Interviewer: The target is a ChrR-like cupin domain-containing protein from Thiomonas.

Target sequence: MYSPLALNLAEISTNPDSLTWEAHDSIGRKGTRIHRLFQSEKLGQQVALVHCAPGSYAQSHFHEGHESFYVLEGCFEDESGRYGKGQLVVYPPGSQHSWSCPEGALIYVVWGGPVSARNKN

Starting nanobody, numbered sequentially along the chain: DVQLVESGGGLVQPGGSLRLSCAASESLFRIRFMAWYRQGPGEQRELVAVIFSSGGTDYADSVKGRFTISRDNAKNMVYLLMSNLRPEDTAVYYCNRLGSDPWGQGTQVTVSS

Here is the predicted structure of the unmutated complex.
């Protein structure tokens, strides 16, 4: 028997503090929190909500798998564009970007594999 | 592709000031965010300052109150005004889009008596 996790994202968008958030400041991020819904033990896959405070940003980072994110509130911008509420953005495996959220954002994100810092040497 | 050219570095005495400039090549879009990094002798590149499309900024603790990042969107220019310079500010300074390739050649700042 498998029990799914079901959430109402519209309700969460109006009351994000109804969730428990963890700091998400690894790999050159600043001003972000995460609520993980799923994380694979060995494959690096994740499903999560990410809260980006106003003025948050991330230094360049690398996605081994795809990254799919949906903007629930606010605005997310990176080198390729500016994405607002209702937009779904999908990056293929091997993508790399930096980003900022000057006005803040709440996003739903799926990572198909590990995410690592750009500055690894 | 955006190309970034740093300039304005030089030799300056402790307590002095310099203004670095970052010229962005003409591209399909305006620069949404930009940062200054520096790399001192034997050190890793470190983020010094960032400016967002909104005009908001953030700074490394080591330079707060001494450095000011600014932008001129009409000219596709980003600046770093460095005041009250110290020997530990000696580094090659780069403008960059928050760690994304490619990197420019940078501009050398040397703070020495």
């Amino acid at each position: 028997m498998y029990s799914p996790l079901a959430l109402n994202l519209a309700e969460i968008s109006t009351n994000p503090d109804s969730l428990t958030w963890e700091a998400h400041d690894s790999i050159g991020r600043k001003g972000t929190r995460i609520h993980r819904l799923f994380q694979s033990e060995k494959l690096g896959q994740q499903v999560a909500l990410v809260h980006c405070a106003p003025g948050s940003y991330a230094q360049s980072h690398f996605h081994e798998g795809h990254e799919s994110f949906y903007v629930l509130e606010g605005c997310f911008e990176d080198e390729s564009g500016r994405y607002g509420k209702g937009q779904l953005v999908v990056y293929p495996p091997g993508s790399q970007h930096s980003w900022s959220c000057p006005e803040g954002a709440l996003i739903y994100v799926v990572w198909g594999g590990p995410v690592s810092a750009r500055n690894k040497n | 592709d955006v190309q970034l050219v740093e300039s304005g570095g030089g030799l300056v005495q402790p307590g002095g000031s310099l203004r670095l400039s970052c010229a962005a090549s003409e591209s399909l879009f305006r620069i949404r965010f930009m940062a200054w990094y520096r790399q001192g002798p034997g050190e890793q590149r470190e983020l010094v300052a960032v400016i967002f499309s909104s005009g908001g900024t953030d700074y490394a603790d080591s330079v707060k109150g001494r450095f000011t990042i600014s932008r001129d969107n009409a000219k596709n220019m980003v600046y770093l005004l460095m005041s009250n310079l110290r020997p530990e500010d000696t580094a090659v300074y780069y403008c960059n889009r928050l760690g994304s390739d490619p990197w420019g050649q940078g501009t050398q700042v040397t703070v020495s008596s």

Designer: Nothing here is measured; every structure and every effect on binding is a model's prediction.

Interviewer: Tell me whether F33P/S100G affects how the nanobody binds the target.

Designer: It seems to: predicted binding weakens. In the starting binder, F33 in CDR1 rests against target D78, S98, W99 and S100, while the binder's own S100, in CDR3, hydrogen-bonds to target E79 and S98. The variant cannot be placed reliably, so its contacts are unknown. Losing either the aromatic ring or the hydroxyl could hurt. The starting design remains the running best.

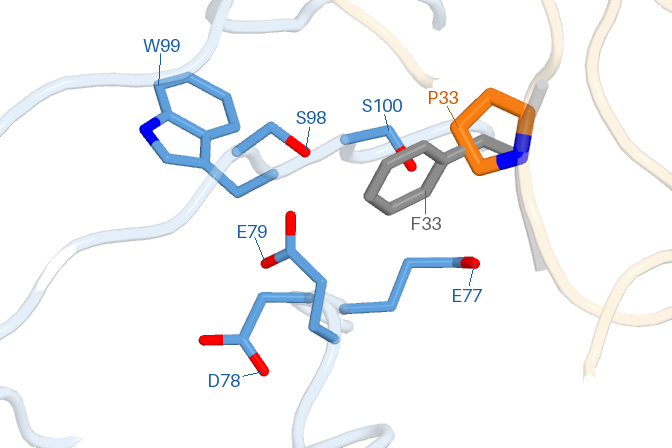
Binder F33P near target D78, S98, W99 and S100, with the old side chain gray, the new one orange and target residues blue. Dashes in these pictures mark polar contacts in a single prediction; the discussion ignores those that don't recur across predictions.

Interviewer: Does the L98D/S100G variant retain less affinity than the running best?

Designer: Yes, it is predicted to retain far less. Binder L98 in CDR3 lies against target Y57 and Q59, and its backbone hydrogen-bonds to that of target S60. No dependable arrangement emerges for the variant. Aspartate probably suits this spot poorly because burying a charge is costly, though the hydroxyl of binder S100 is also gone.

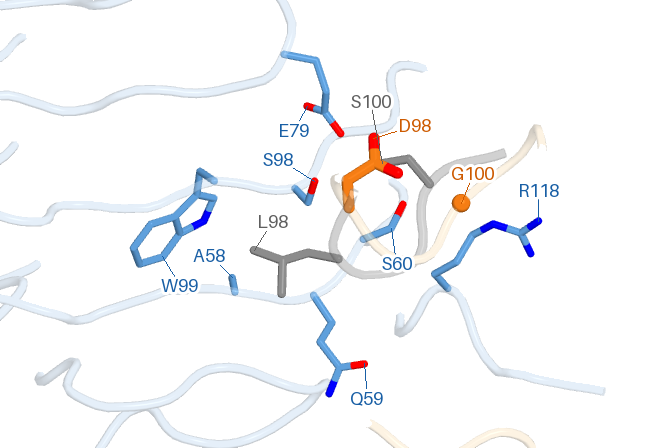
Binder L98D/S100G, overlaid on the earlier design's pose, near target Q59, S60, E79 and S98.

Interviewer: Is D58Q/S100T expected to be affinity-enhancing or affinity-reducing?

Designer: Expected to be strongly reducing. Binder D58 in CDR2 forms a salt bridge with target K30 and a hydrogen bond with target Y57. Glutamine lacks the charge for that bridge, and threonine keeps a hydroxyl but adds a methyl that might crowd it. Both explanations are inferences, since the variant's placement is uncertain.

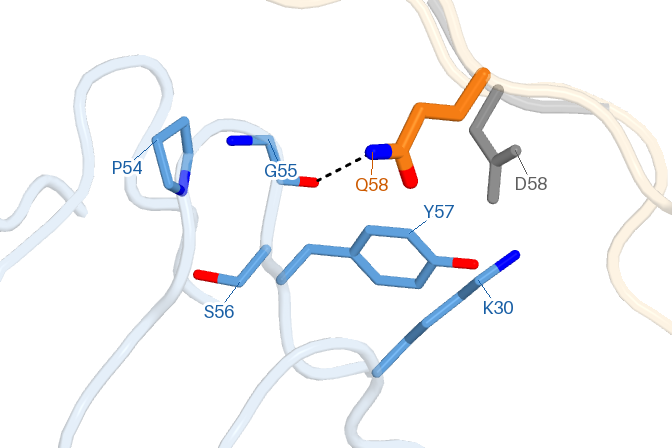
Binder D58Q beside target K30 and Y57.

Interviewer: Real talk, is R30S/S100L bad news for binding?

Designer: Yes, modelled binding suffers. Binder position 30 in CDR1 has no lasting contact with either side chain. Leucine at binder 100 touches target E79, Q96 and H97 but cannot make serine's side-chain hydrogen bonds. Binder R32 also loses its bond to the target E79 backbone, and binder R97 its contact with E79. Nonpolar bulk seems a poor substitute in this polar patch.

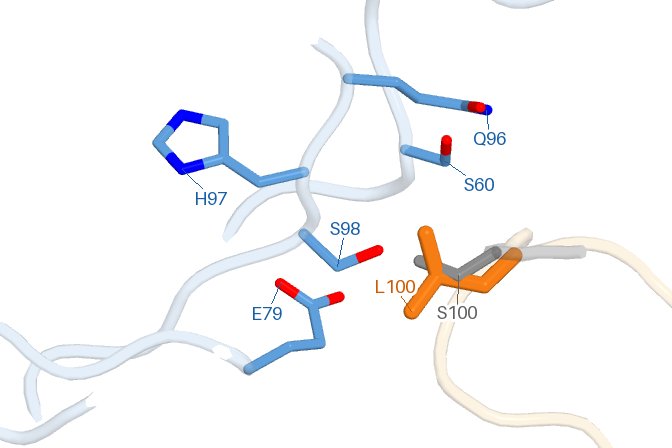
Binder S100L among target E79, Q96, H97 and S98.

Interviewer: Tell me whether F52L/S54V affects binding.

Designer: It seems to: predicted binding improves. In CDR2, binder F52 touches target G55, Y57, S100 and P102, whereas leucine keeps only G55 and P102. Binder 54 grazes target P102 as serine, and E103 too as valine. Elsewhere, target E77 gains a salt bridge with binder R32 and contact with binder F33. A smaller residue at 52 may let CDR1 settle better, but neither mutation is isolated. Both carry forward into the running best.

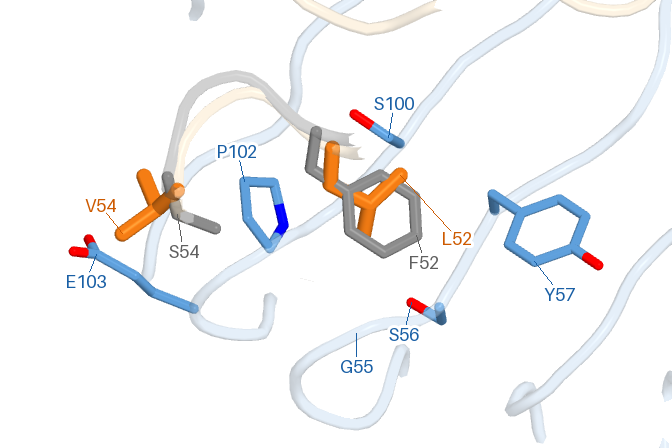
Binder F52L/S54V near target G55, Y57, P102 and E103.

Interviewer: Does R32L/L98P retain less affinity than this new running best?

Designer: Yes, far less in the prediction, and it finds no convincing position. Leucine cannot reproduce binder R32's salt bridge to target E77 or its hydrogen bonds to the target backbone at D78 and E79. Proline at binder 98 removes a backbone NH and constrains the loop, which could upset the pairing with target S60.

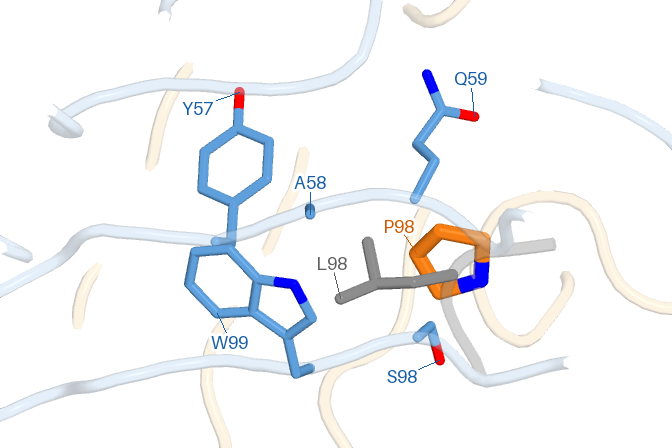
Binder L98P beside target Y57, A58 and Q59.

Interviewer: Is L98I/G99M expected to enhance affinity or reduce it?

Designer: Expected to reduce it sharply, with no trustworthy contacts to inspect. Isoleucine branches closer to the backbone than leucine and may fit differently against target Y57 and Q59. Binder G99 only brushes target S60 and N119, but glycine may allow a CDR3 shape that methionine resists.

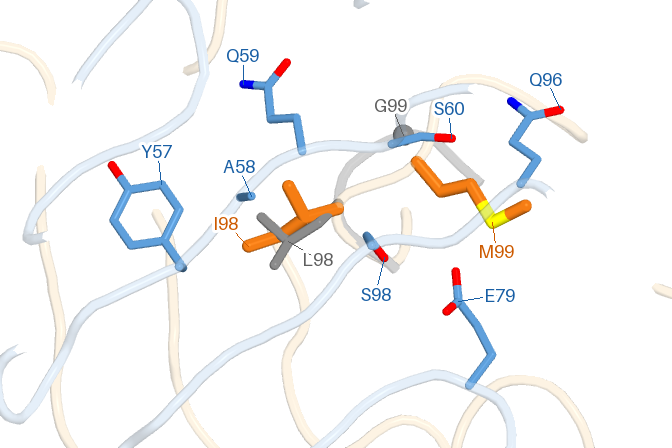
Binder L98I/G99M near target Y57, Q59 and S60.

Interviewer: Plainly, is F33M/S100V bad news for binding?

Designer: Yes, computed binding suffers badly. Methionine keeps the ring's contacts with target S98, W99 and S100 but loses E77, D78 and E79. Valine at binder 100 merely skims target S60, E79 and S98, without serine's hydrogen bonds. Binder R32 also loses its salt bridge to target E77, and binder R97 its contact with E79, so the hold on that acidic stretch appears to loosen.

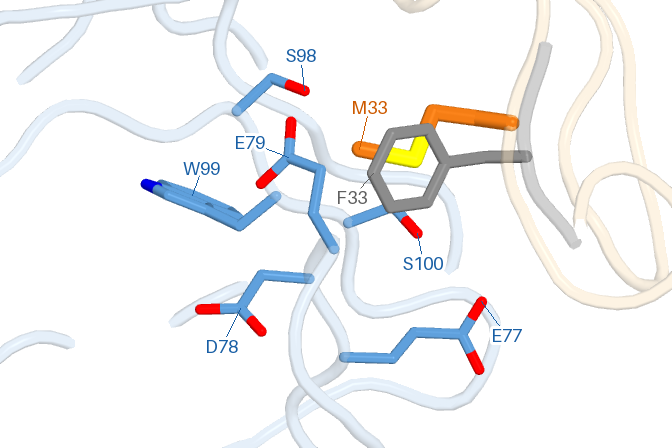
Binder F33M with target E77 to E79 and S98 to S100.

Interviewer: Tell me whether L52P/L98I changes binding.

Designer: It seems to: predicted binding weakens greatly. In the running best, binder L52 meets target G55 and P102, and binder L98 meets Y57 and Q59. Where the variant sits is unclear. Proline might distort CDR2, and isoleucine might again fit poorly in CDR3.

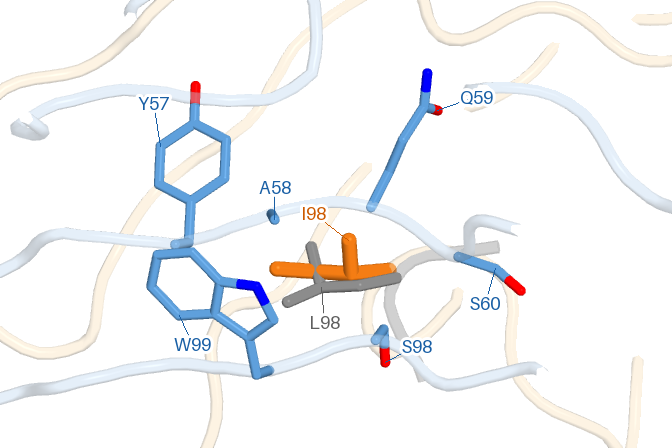
Binder L98I beside target Y57, Q59 and S60.

Interviewer: Does L98I/G99D retain less affinity than the running best?

Designer: Yes, it is modelled to retain much less, and its docking is unresolved. Aspartate replaces a flexible glycine with a charge right beside the backbone bond between binder 98 and target S60. Isoleucine is a recurring suspect, but it always comes with another mutation.

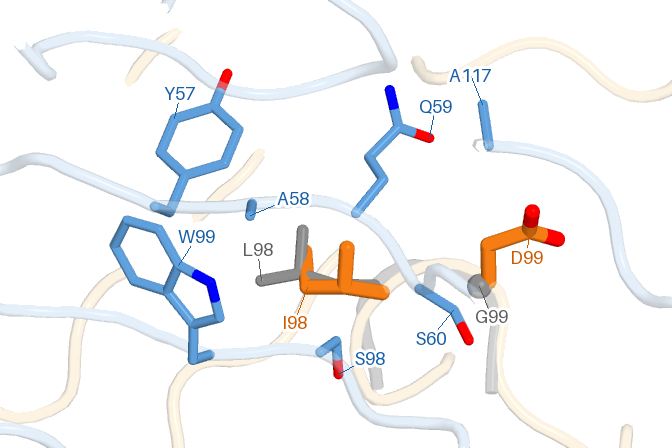
Binder L98I/G99D, superimposed on the earlier design's pose, near target Y57, Q59, S60 and A117.

Interviewer: Is L52M/L98Y expected to be affinity-enhancing or affinity-reducing?

Designer: Expected to be heavily reducing. Methionine is a modest change beside target G55 and P102, while tyrosine may be too bulky for leucine's place against target Y57 and Q59. Without a reliable structure of the variant, contacts cannot settle the cause.

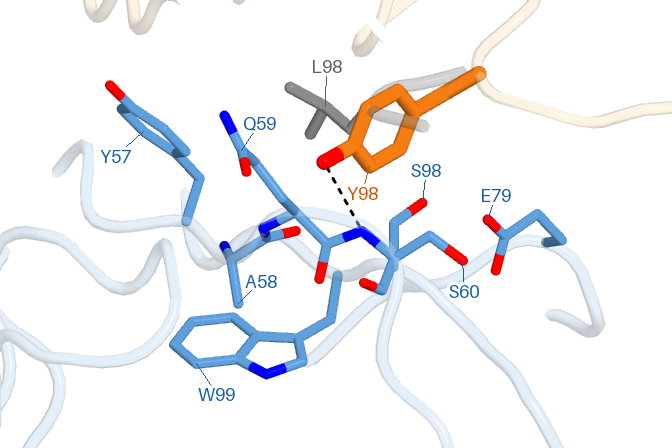
Binder L98Y near target Y57, Q59 and W99.

Interviewer: Real talk, is L98N/G99H bad news?

Designer: Yes, predicted binding suffers severely, and the binder has no well-defined seat. Asparagine is near leucine in size but polar, so it probably matches the ring of target Y57 less well. Histidine adds bulk where glycine passes close to target S60 and N119.

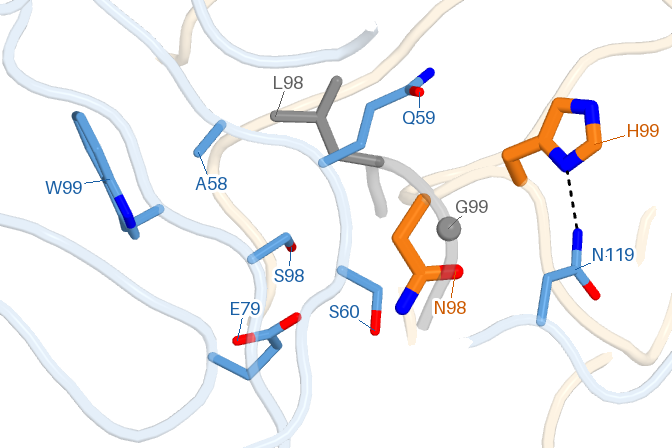
Binder L98N/G99H near target Q59, S60 and N119.

Interviewer: Tell me whether L52F/S100K affects binding.

Designer: It seems to: modelled binding weakens. Phenylalanine at binder 52 regains contact with target Y57 and S100. Lysine at binder 100 gives up the hydrogen bonds to target E79 and S98 and leans on Q96, forming no salt bridge with E79 despite the opposite charges. Binder R32 also loses its bond to the E79 backbone. The added packing apparently does not repay the polar losses.

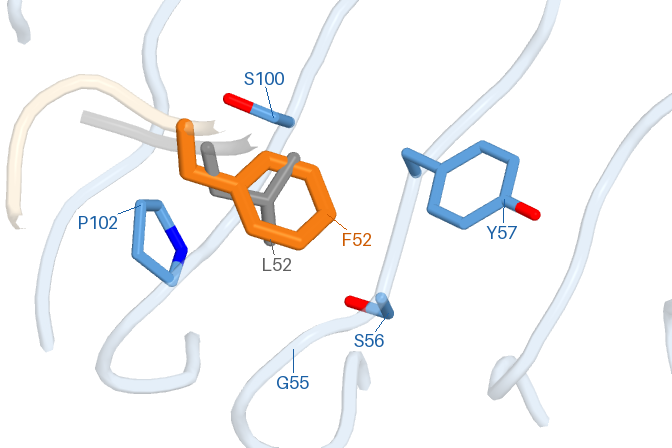
Binder L52F beside target G55, Y57, S100 and P102.

Interviewer: Does L98I/S100N retain less affinity than the running best?

Designer: Yes, far less is predicted. Both mutations look conservative, yet the complex becomes too uncertain to read. Asparagine is longer than serine and may miss the hydrogen-bond geometry at target E79 and S98, while isoleucine reshapes the surface facing target Y57 and Q59.

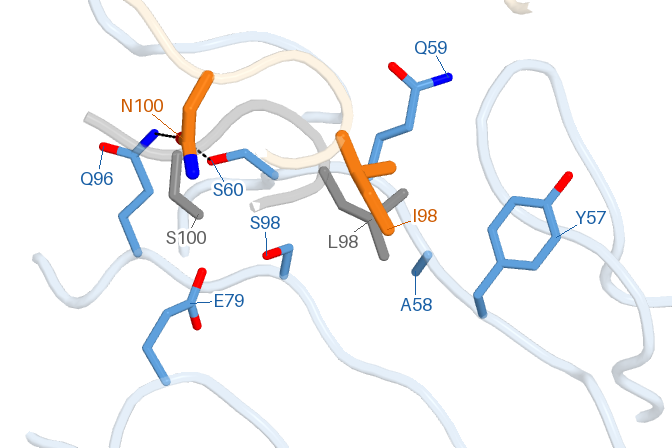
Binder L98I/S100N near target Y57, Q59, E79 and S98.

Interviewer: Is L98A/G99F expected to enhance or reduce affinity?

Designer: Expected to reduce it greatly. Alanine removes most of the side chain that meets target Y57 and Q59, and phenylalanine puts a large ring at the glycine near target S60. Moving the bulk one position along does not seem to compensate, although the new contacts cannot be determined.

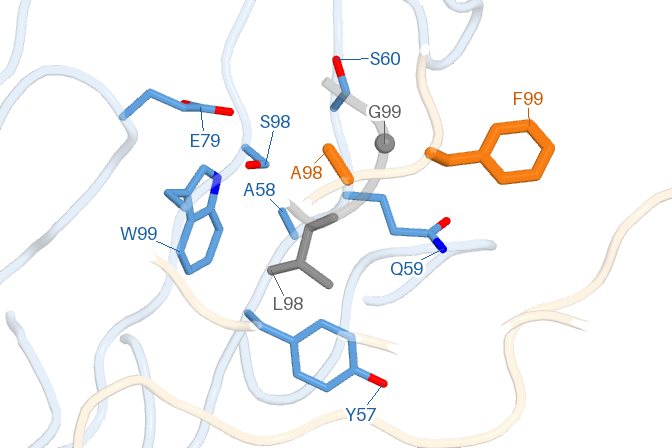
Binder L98A/G99F beside target Y57, Q59 and S60.

Interviewer: Plainly, is R32K/L52N bad news for binding?

Designer: No, good news: predicted binding rises. Binder K32 loses arginine's salt bridge to target E77 and bond to the E79 backbone, but still touches E77, bonds to the D78 backbone and now reaches G81 and R82. Binder F29 gains packing and a backbone hydrogen bond with target R82. Meanwhile binder F33 leaves E77, and binder N52 keeps target P102 but drops G55. The wider reach of CDR1 may explain the gain, though credit belongs to the pair. Both mutations join the running best.

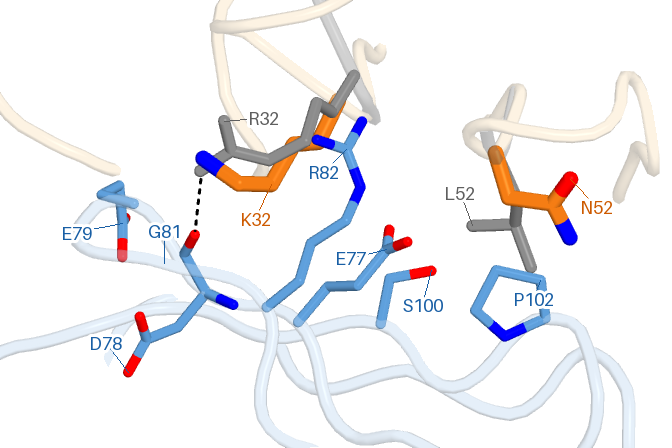
Binder R32K/L52N with target E77, D78, G81, R82 and P102.

Interviewer: Tell me whether F33T/R97K affects binding.

Designer: It seems to: computed binding weakens sharply. Threonine hydrogen-bonds to target S100 but gives up the ring's broad contact with target D78, S98, W99 and S100. In CDR3, binder K97 still touches target E79 but lacks the backbone hydrogen bond to S98. Binder L98 gains contact with target S98, yet binder F29 lets go of R82 and binder K32 loses its D78 bond. The ring may help position its neighbours, though R97K could share the blame.

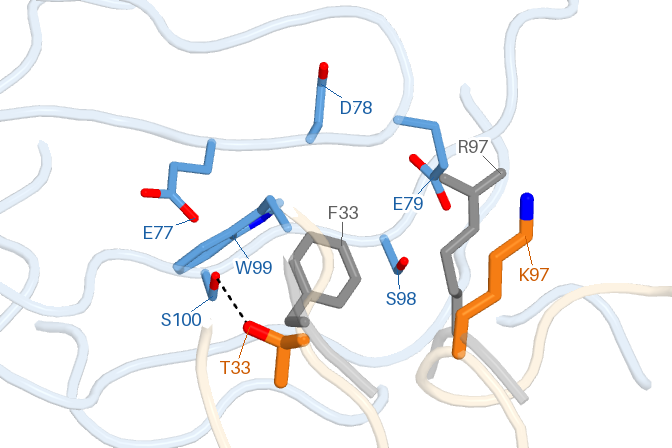
Binder F33T/R97K near target D78, E79, S98, W99 and S100.

Interviewer: Does F29I/V50F retain less affinity than the running best?

Designer: No, it is predicted to retain about the same. Binder I29 loses phenylalanine's hold on target R82, and binder K32 leaves R82 too. Binder 50 in CDR2 lies against target Y57 as either valine or phenylalanine, and binder L98 gains contact with target S98. Gains may offset losses, or the R82 contacts may matter little. Neither mutation is kept.

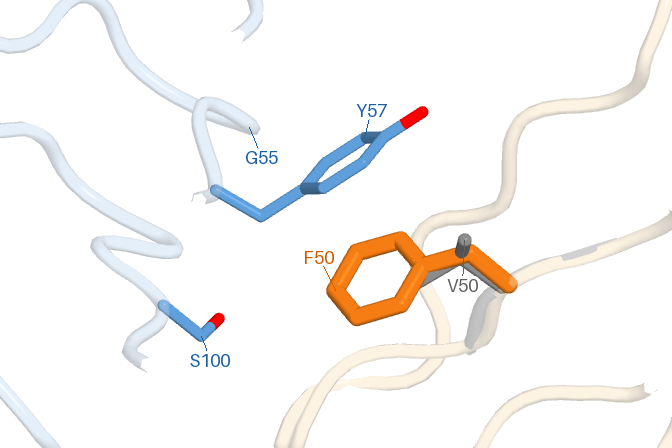
Binder V50F beside target G55, Y57 and S100.

Interviewer: Which design is best overall?

Designer: The one carrying R32K/F52N/S54V relative to the start. It is predicted to bind far better than the starting nanobody, and its interface is modelled with confidence.

Its sequence: DVQLVESGGGLVQPGGSLRLSCAASESLFRIKFMAWYRQGPGEQRELVAVINSVGGTDYADSVKGRFTISRDNAKNMVYLLMSNLRPEDTAVYYCNRLGSDPWGQGTQVTVSS

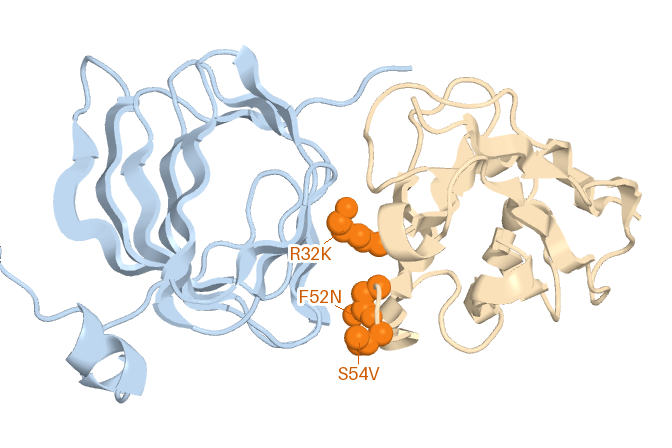
The whole final complex, with the target pale blue, the binder pale orange and side chains that differ from the start as orange spheres.

Interviewer: So what does this target want from a binder?

Designer: The predictions favor nonpolar anchors bordered by well-placed polar groups. Binder F33 supplies an aromatic ring against target D78 and S98 to S100. Binder L98 fits against target Y57 and Q59 and pairs with the S60 backbone, with flexible G99 beside it. Binder Y37 and L47 in the framework, along with V50, complete that patch. Around these, the favored design keeps acidic D58 for target K30, R97 for target E79 and S98, and small hydroxyls at S53 for target E77 and at S100 for target E79 and S98.

The room for predicted improvement lies at binder 32, 52 and 54: a long basic side chain at 32, and asparagine at 52 with valine at 54 beside target P102. Binder 29 and 50 tolerate the nonpolar pair tried. The predictions argue against replacing binder F33, L98, G99 or S100, even conservatively, and on thinner evidence D58 or R97. Because every variant carries paired mutations, these preferences for single positions remain inferences.